# A helical minibinder against a SelB winged-helix domain

The starting design is a 63-residue minibinder that lays two of its three helices against a protein from Flavonifractor containing the fourth winged-helix domain of elongation factor SelB. All structures and outcomes here are computed, and none rests on a binding measurement.

Target sequence: MEALARGGPAAGALPRSPLGSPRPSEEAERELAALYRQLGLAAPAWERVEPRFAGRIKEARRALRRLRERGELAELAPGRYVHRAAAAAAERALRDSFGEHPFRLAQARDILGLSRGDTLLLLELWDSTGVTRREGDARRFT

Starting binder: NERREAVRRMARRARRVYVEEEGYSPEEVYAYVRFLLRRRVGPEEGERRFREFERVYREIRRQ

The two are predicted to dock like this:
Amino acid sequence: MEALARGGPAAGALPRSPLGSPRPSEEAERELAALYRQLGLAAPAWERVEPRFAGRIKEARRALRRLRERGELAELAPGRYVHRAAAAAAERALRDSFGEHPFRLAQARDILGLSRGDTLLLLELWDSTGVTRREGDARRFT
Amino acid sequence: NERREAVRRMARRARRVYVEEEGYSPEEVYAYVRFLLRRRVGPEEGERRFREFERVYREIRRQ
Repeated sequence: MEALARGGPAAGALPRSPLGSPRPSEEAERELAALYRQLGLAAPAWERVEPRFAGRIKEARRALRRLRERGELAELAPGRYVHRAAAAAAERALRDSFGEHPFRLAQARDILGLSRGDTLLLLELWDSTGVTRREGDARRFT
Repeated sequence: NERREAVRRMARRARRVYVEEEGYSPEEVYAYVRFLLRRRVGPEEGERRFREFERVYREIRRQ
């Protein structure tokens, strides 16, 4: 199933020029980034993603490393990654709801539609990157 | 003391959130807590705090 295409192949996979094709590592990287972007906050474990790249596992692992190094994927938990666009969308949703006001874990959970555990992982990531800070039992955007 | 008490609070929260709500095994709890500690205070200090957590968590599990 082509989960990445909305309006056709040109949306995120257009070749660079008539004289050159993307290198296999560049294709794997675009595909991997697009996949994590589509999966949103689900942030599946790498072991569930890797088989989609059967026959290109070394390229997929290199792609993962590059995306992590550039900050396009953040590690939410051991071996679980979230795309920066998905995290940004979650941040916007919570900012729209709370603005400058503190909020609690359960409030964030309900807005984001996540489990309590996954919500906590995201908030801990944001604490570590300075997006939020803890204030007692609540958090606030910085 | 205060540090030990803080570790006990963390251990009880980890049990509530990850075991009771999510069904994680003890090994998964250890992996997630170790990861979060290393992220919060750095690899070296995080590892020291994780070893303390591990002792306290094992104690709590027996109760």

Binder helix 1 runs along the target's Arg116, Gly117 and Leu120, and its Glu21 forms a salt bridge with Arg116. From helix 2, Tyr32 and Leu36 touch the target's Leu121, Phe35 covers the target stretch from Glu75 to Pro78, and Arg39 hydrogen-bonds to the backbone of the target's Glu75. Every mutation below is in the binder and is judged against the best design so far.

## The contact helices and their surroundings

What does Arg13Tyr do in helix 1? Predicted binding is far weaker. Arg13 rests on the target's Leu120, close to the like charges of Arg134 and Arg139, so a neutral ring might seem a relief. Yet the tyrosine design finds no reliable placement, leaving no new contacts to explain the loss.

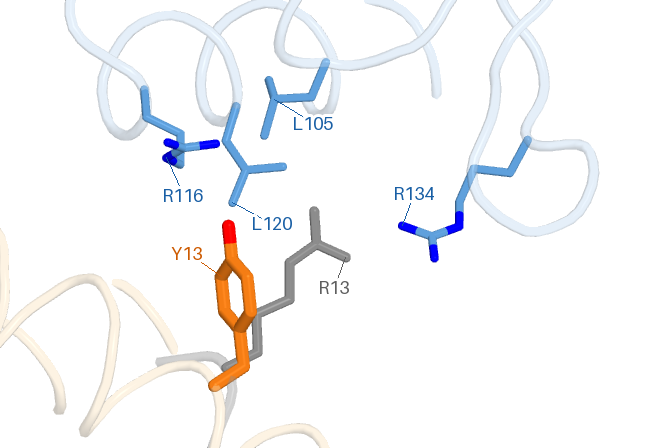
Arg13Tyr is overlaid on the earlier pose near Leu120 and Arg134, with the old side chain gray, the new one orange and target residues blue. Only one of the repeated predictions is pictured each time, with dashes for its possible hydrogen bonds; the text goes by what most predictions agree on, which may be fewer bonds.

How does helix 2 take Phe35Leu together with Leu36Ile? The predicted effect is strongly negative. Phe35 covers the target's Glu75 to Pro78, and Leu36 touches Leu121 and Glu124; with both replaced, the docking becomes uncertain. Leucine offers less surface than a ring, and isoleucine branches close to the backbone, but the pair cannot tell us which matters.

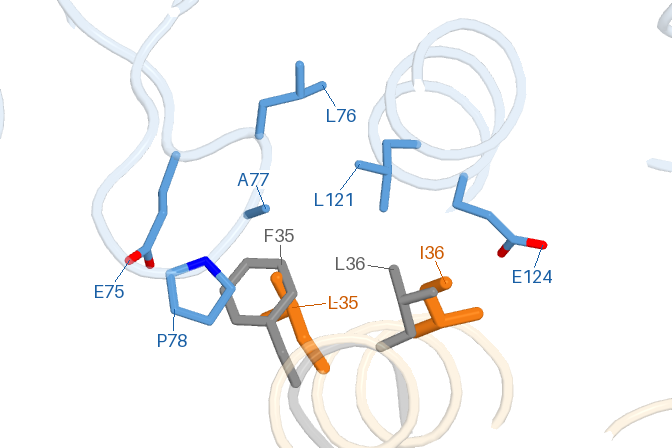
Phe35Leu and Leu36Ile are shown with the target's Glu75 to Pro78, Leu121 and Glu124.

What about Tyr24Leu in a loop, paired with Arg55Glu in helix 3? Computed binding goes up sharply. Tyr24 only grazes the target's Arg80, and neither new residue keeps a steady contact. Elsewhere, Arg13 gains a salt bridge to the target's Glu124 and leans on Arg134, while Arg16 pairs with the target's Asp137. Some contacts disappear, including Leu36 against the target's Leu121. The benefit is presumably indirect and cannot be assigned to either mutation. Both are carried forward.

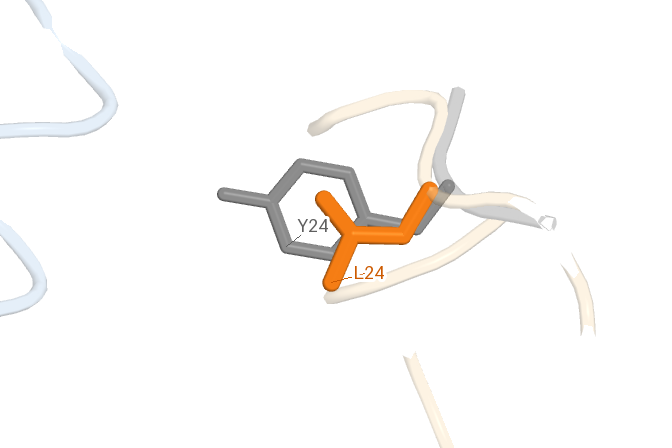
Tyr24Leu is shown with the old binder overlaid on the new pose and no target residue near enough to draw.

Does Arg13Tyr behave differently in this new setting? It again brings a large predicted loss. Arg13 now bridges to the target's Glu124, which neutral tyrosine cannot do, and no dependable pose emerges. That bridge is unlikely to be the whole explanation, since the mutation also hurts in the starting design, which lacks it.

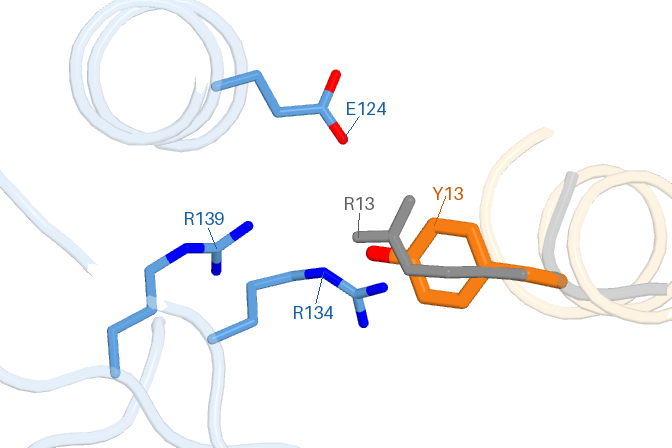
Arg13Tyr is overlaid on the earlier pose beside the target's Glu124, Arg134 and Arg139.

## Along the target helix from Arg116 to Glu124

What follows from Glu22Gly in helix 1 with Val41Ala in helix 2? The pair is expected to hurt badly. Glu22 lies against the target's Arg116 and Leu120 and forms a salt bridge with the arginine, whereas glycine merely brushes that patch. Position 41 makes no lasting contact either way. Suspicion falls on the glycine, though this design does not isolate it.

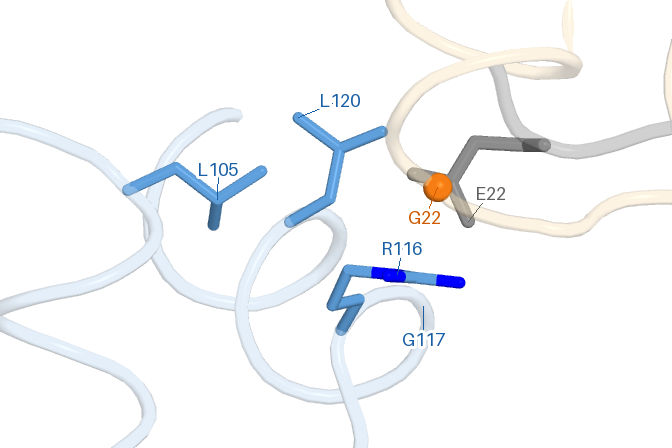
Glu22Gly is shown with the target's Arg116, Gly117 and Leu120.

Can leucine stand in for a ring in helix 2, as in Tyr32Leu? Predicted binding is about the same. Leucine keeps the contact with the target's Leu121 and adds Ala77, both suitable nonpolar partners. The binder shifts, giving up the salt bridges of Arg13 and Arg16 while Tyr18 gains a hydrogen bond to the backbone of the target's Gly117. The exchanges may roughly cancel, and Tyr32 stays.

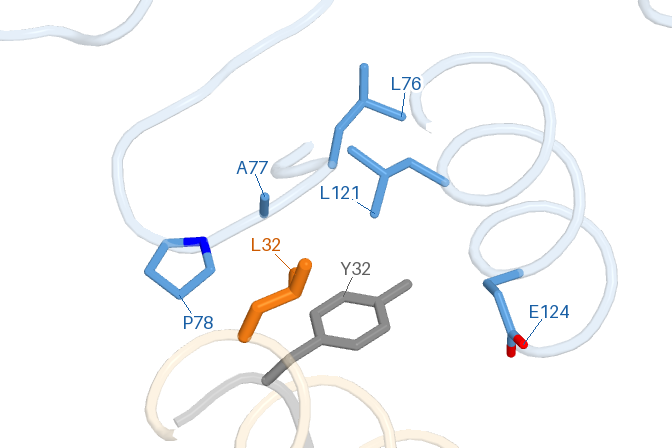
Tyr32Leu is shown among the target's Ala77, Pro78, Leu121 and Glu124.

And if a ring is introduced, with Glu22Tyr? Computed binding goes down. Tyrosine lies against the target's Arg116, Gly117 and Leu120 and hydrogen-bonds to the Arg116 backbone, but it cannot keep glutamate's salt bridge. Matching the arginine's charge appears to be worth more than covering the surface around it.

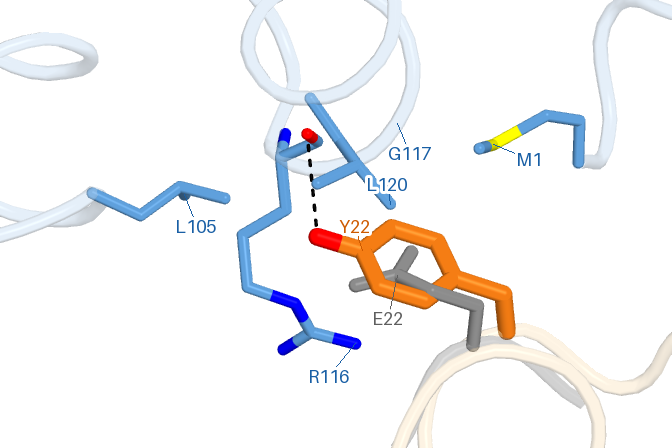
Glu22Tyr is shown beside the target's Arg116, Gly117 and Leu120.

Where does Glu22Trp lead when combined with Tyr32Lys? It leads to much weaker predicted binding. The binder no longer settles into a clear position. Tryptophan removes the acid facing the target's Arg116, and lysine puts a charge where tyrosine meets the target's Leu121. Either could be responsible.

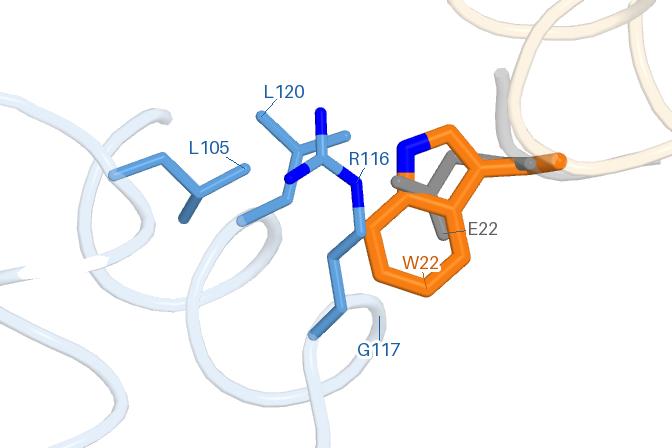
Glu22Trp is overlaid on the earlier pose near the target's Arg116, Gly117 and Leu120.

What happens to helix 1 with Tyr18Pro? The predicted loss is large. Tyr18 sets its ring on the target's Leu120 and hydrogen-bonds to Glu124, while the proline design has no trustworthy pose. Proline lacks both the ring and the hydroxyl, and it also breaks a helix's backbone hydrogen bonding, so the damage may involve the fold as well as the contacts.

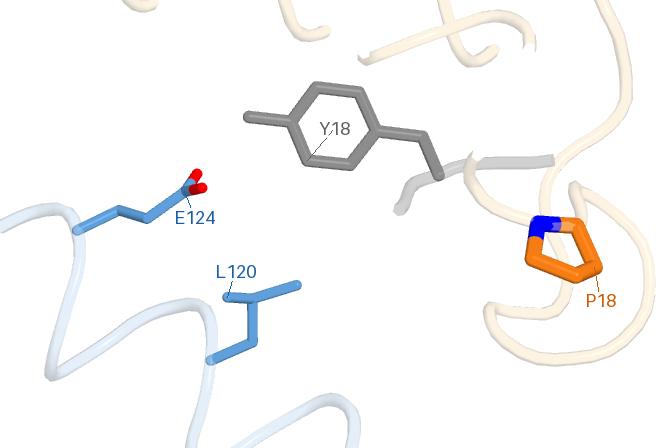
Tyr18Pro is overlaid on the earlier pose with the target's Leu120 and Glu124.

## The target's acidic residues and the strand beside Pro78

What does an acid do in helix 2, with Leu36Glu? Its predicted effect is heavily negative. Leu36 sits against the target's Glu124, so the mutation would place one carboxylate beside another. Repulsion is a reasonable inference, although the new complex is too uncertain to show it.

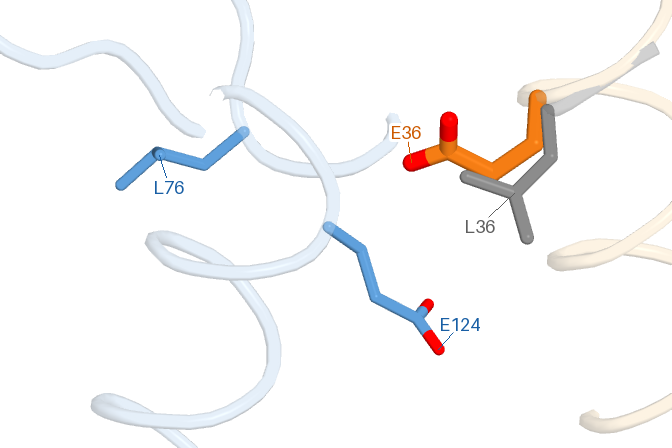
Leu36Glu is overlaid on the earlier pose near the target's Leu76 and Glu124.

How does Arg16Tyr fare in helix 1? Predicted binding is weaker. Arginine's salt bridge with the target's Asp137 gives way to tyrosine resting on Arg116. The binder moves, gaining contacts through Glu21 and Glu22 but losing those of Arg13 with the target's Glu124 and Arg134. The bridge to Asp137 may help hold this part of the helix in place.

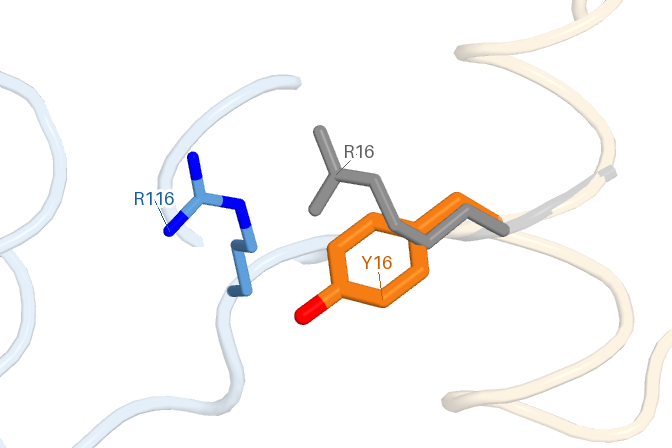
Arg16Tyr is shown with the target's Arg116, the old binder overlaid on the new pose.

What comes of trimming a side chain with Phe35Ala? Computed binding drops steeply. The phenyl ring spans the target's Glu75, Leu76, Ala77 and Pro78, and with only a methyl group there, the binder has no well-defined placement. As this mutation comes alone, it suggests that the ring's broad surface anchors helix 2.

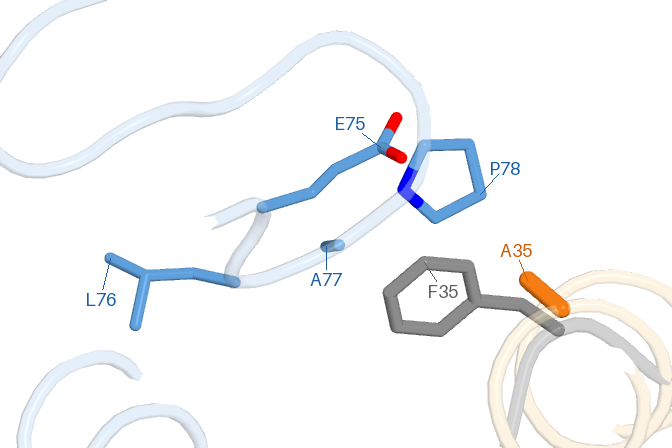
Phe35Ala is overlaid on the earlier pose against the target's Glu75 to Pro78.

What does Leu36Lys bring? The result is a predicted gain. Lysine lies against the target's Glu124 as leucine does, and its amino group adds a salt bridge, although Arg39 loses a hydrogen bond to the Glu124 backbone. Set beside the glutamate result, this suggests that position 36 responds to the sign of the charge. Lys36 joins Leu24 and Glu55 in the best design so far.

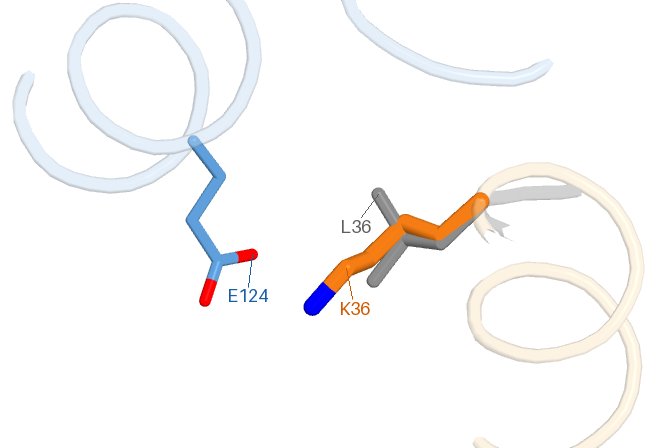
Leu36Lys is shown with the target's Glu124.

## Across both binding helices

Do the smaller side chains of Val17Ala and Phe35Leu change the picture? They are expected to hurt severely. Val17 touches the target's Leu120 and Phe35 covers Glu75 to Pro78; with both shortened, no convincing pose remains. Every design that replaces Phe35 does poorly, but Phe35Leu never comes alone, so the share due to Val17Ala is unknown.

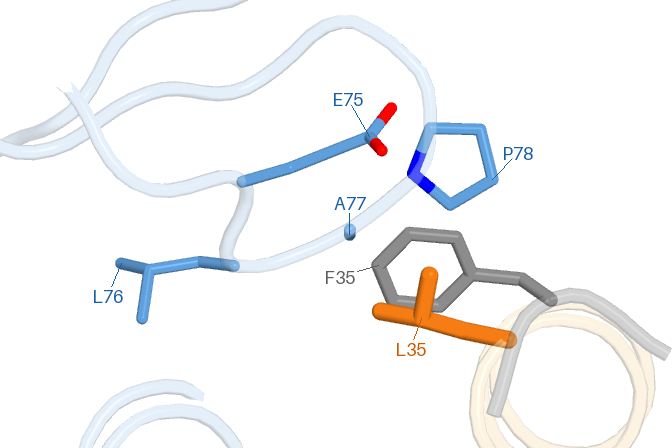
Phe35Leu is shown against the target's Glu75, Leu76, Ala77 and Pro78.

How do Glu22Gly and Tyr32Leu work together? Predicted binding is much weaker. Glycine holds none of glutamate's contacts with the target's Arg116 and Leu120. Leucine keeps Ala77 and Leu121 but lacks the hydrogen bond that Tyr32 now makes to the target's Glu124, and Arg16 parts from Asp137. Tyr32Leu alone makes little difference in the earlier design, which points tentatively to position 22.

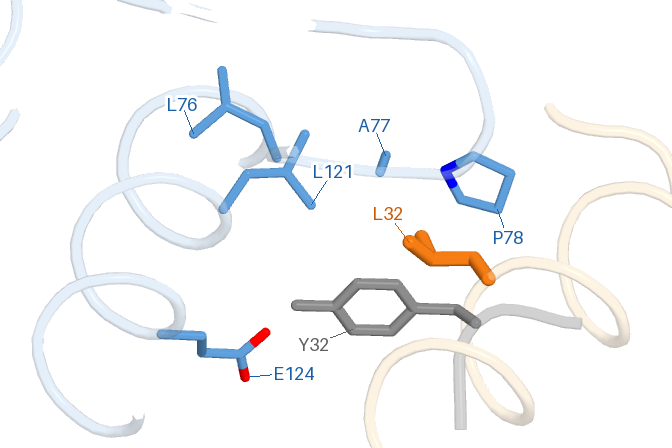
Tyr32Leu is shown with the target's Ala77, Leu121 and Glu124.

What, then, does Glu22Gly do by itself? It gives a large predicted loss. Glycine makes a backbone hydrogen bond with the target's Gly117, but the salt bridges from both Glu22 and Glu21 to the target's Arg116 vanish. Arg39 also loses touch with the target's Leu125 and Ser128. Backbone contact seems a poor substitute for the acid, and glycine's flexibility may loosen the helix too.

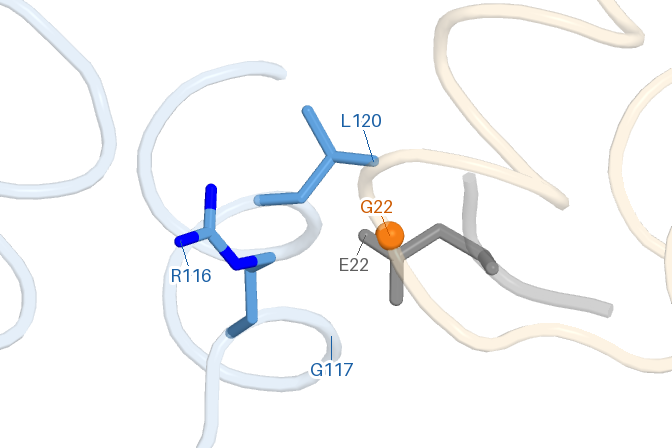
Glu22Gly is shown next to the target's Arg116, Gly117 and Leu120.

What happens when Arg13Tyr comes with Val33Ala in helix 2? The predicted effect is strongly negative. Like the arginine, Tyr13 touches the target's Arg134, and it also hydrogen-bonds to Glu124, while Tyr32 loses its hold on that glutamate. Position 33 stays clear of the target. The result agrees with Arg13Tyr alone, though these contacts do not fully explain it and Val33Ala may contribute.

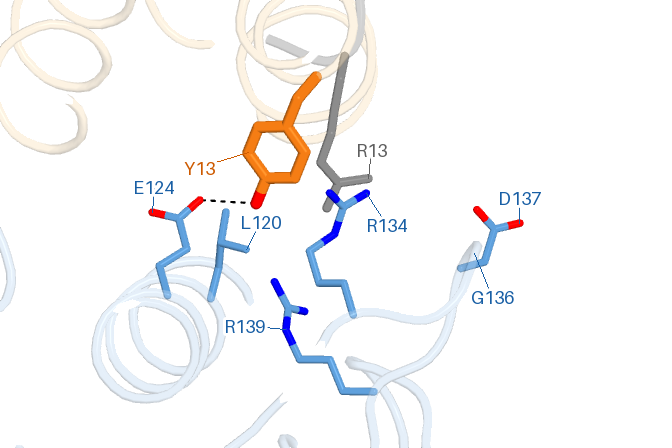
Arg13Tyr is shown among the target's Leu120, Glu124, Arg134 and Arg139.

## What the target asks of a binder

The best design overall carries Tyr24Leu, Leu36Lys and Arg55Glu. Its predicted binding is far stronger than that of the starting design, and its interface is modelled with confidence.

Final binder: NERREAVRRMARRARRVYVEEEGLSPEEVYAYVRFKLRRRVGPEEGERRFREFEEVYREIRRQ

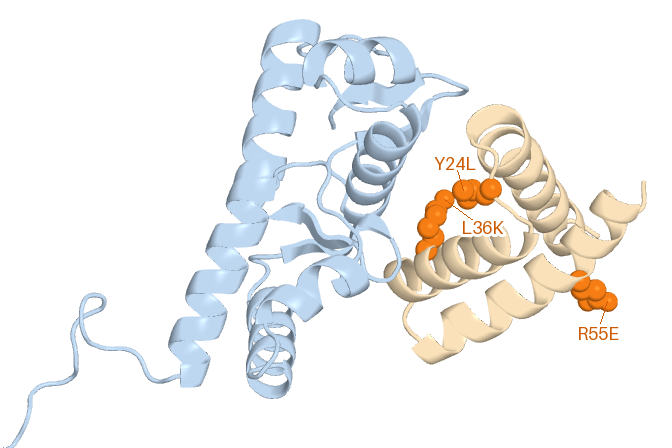
The final complex is shown with the target pale blue, the binder pale orange and the side chains that differ from the start as orange spheres.

The predictions favor nonpolar contact flanked by matched charges. Binder Phe35 supplies a broad ring for the target's Glu75 to Pro78, while Val17 and Tyr18 cover Leu120. Position 32 meets the target's Ala77 and Leu121, and accepts tyrosine or, in the one setting tested alone, leucine. Arg39 adds hydrogen bonds to the target's Glu75 backbone and Ser128, though it is never varied.

Among the charges, the predictions favor acids at binder positions 21 and 22 facing the target's Arg116, lysine at 36 facing Glu124, and arginine at 16 facing Asp137. They also prefer arginine to tyrosine at 13, despite the target's nearby arginines, and favor Leu24 with Glu55 although neither holds the target directly. They argue against shrinking Phe35, placing an acid at 36 or proline at 18, and trading Glu22 for glycine or a neutral ring.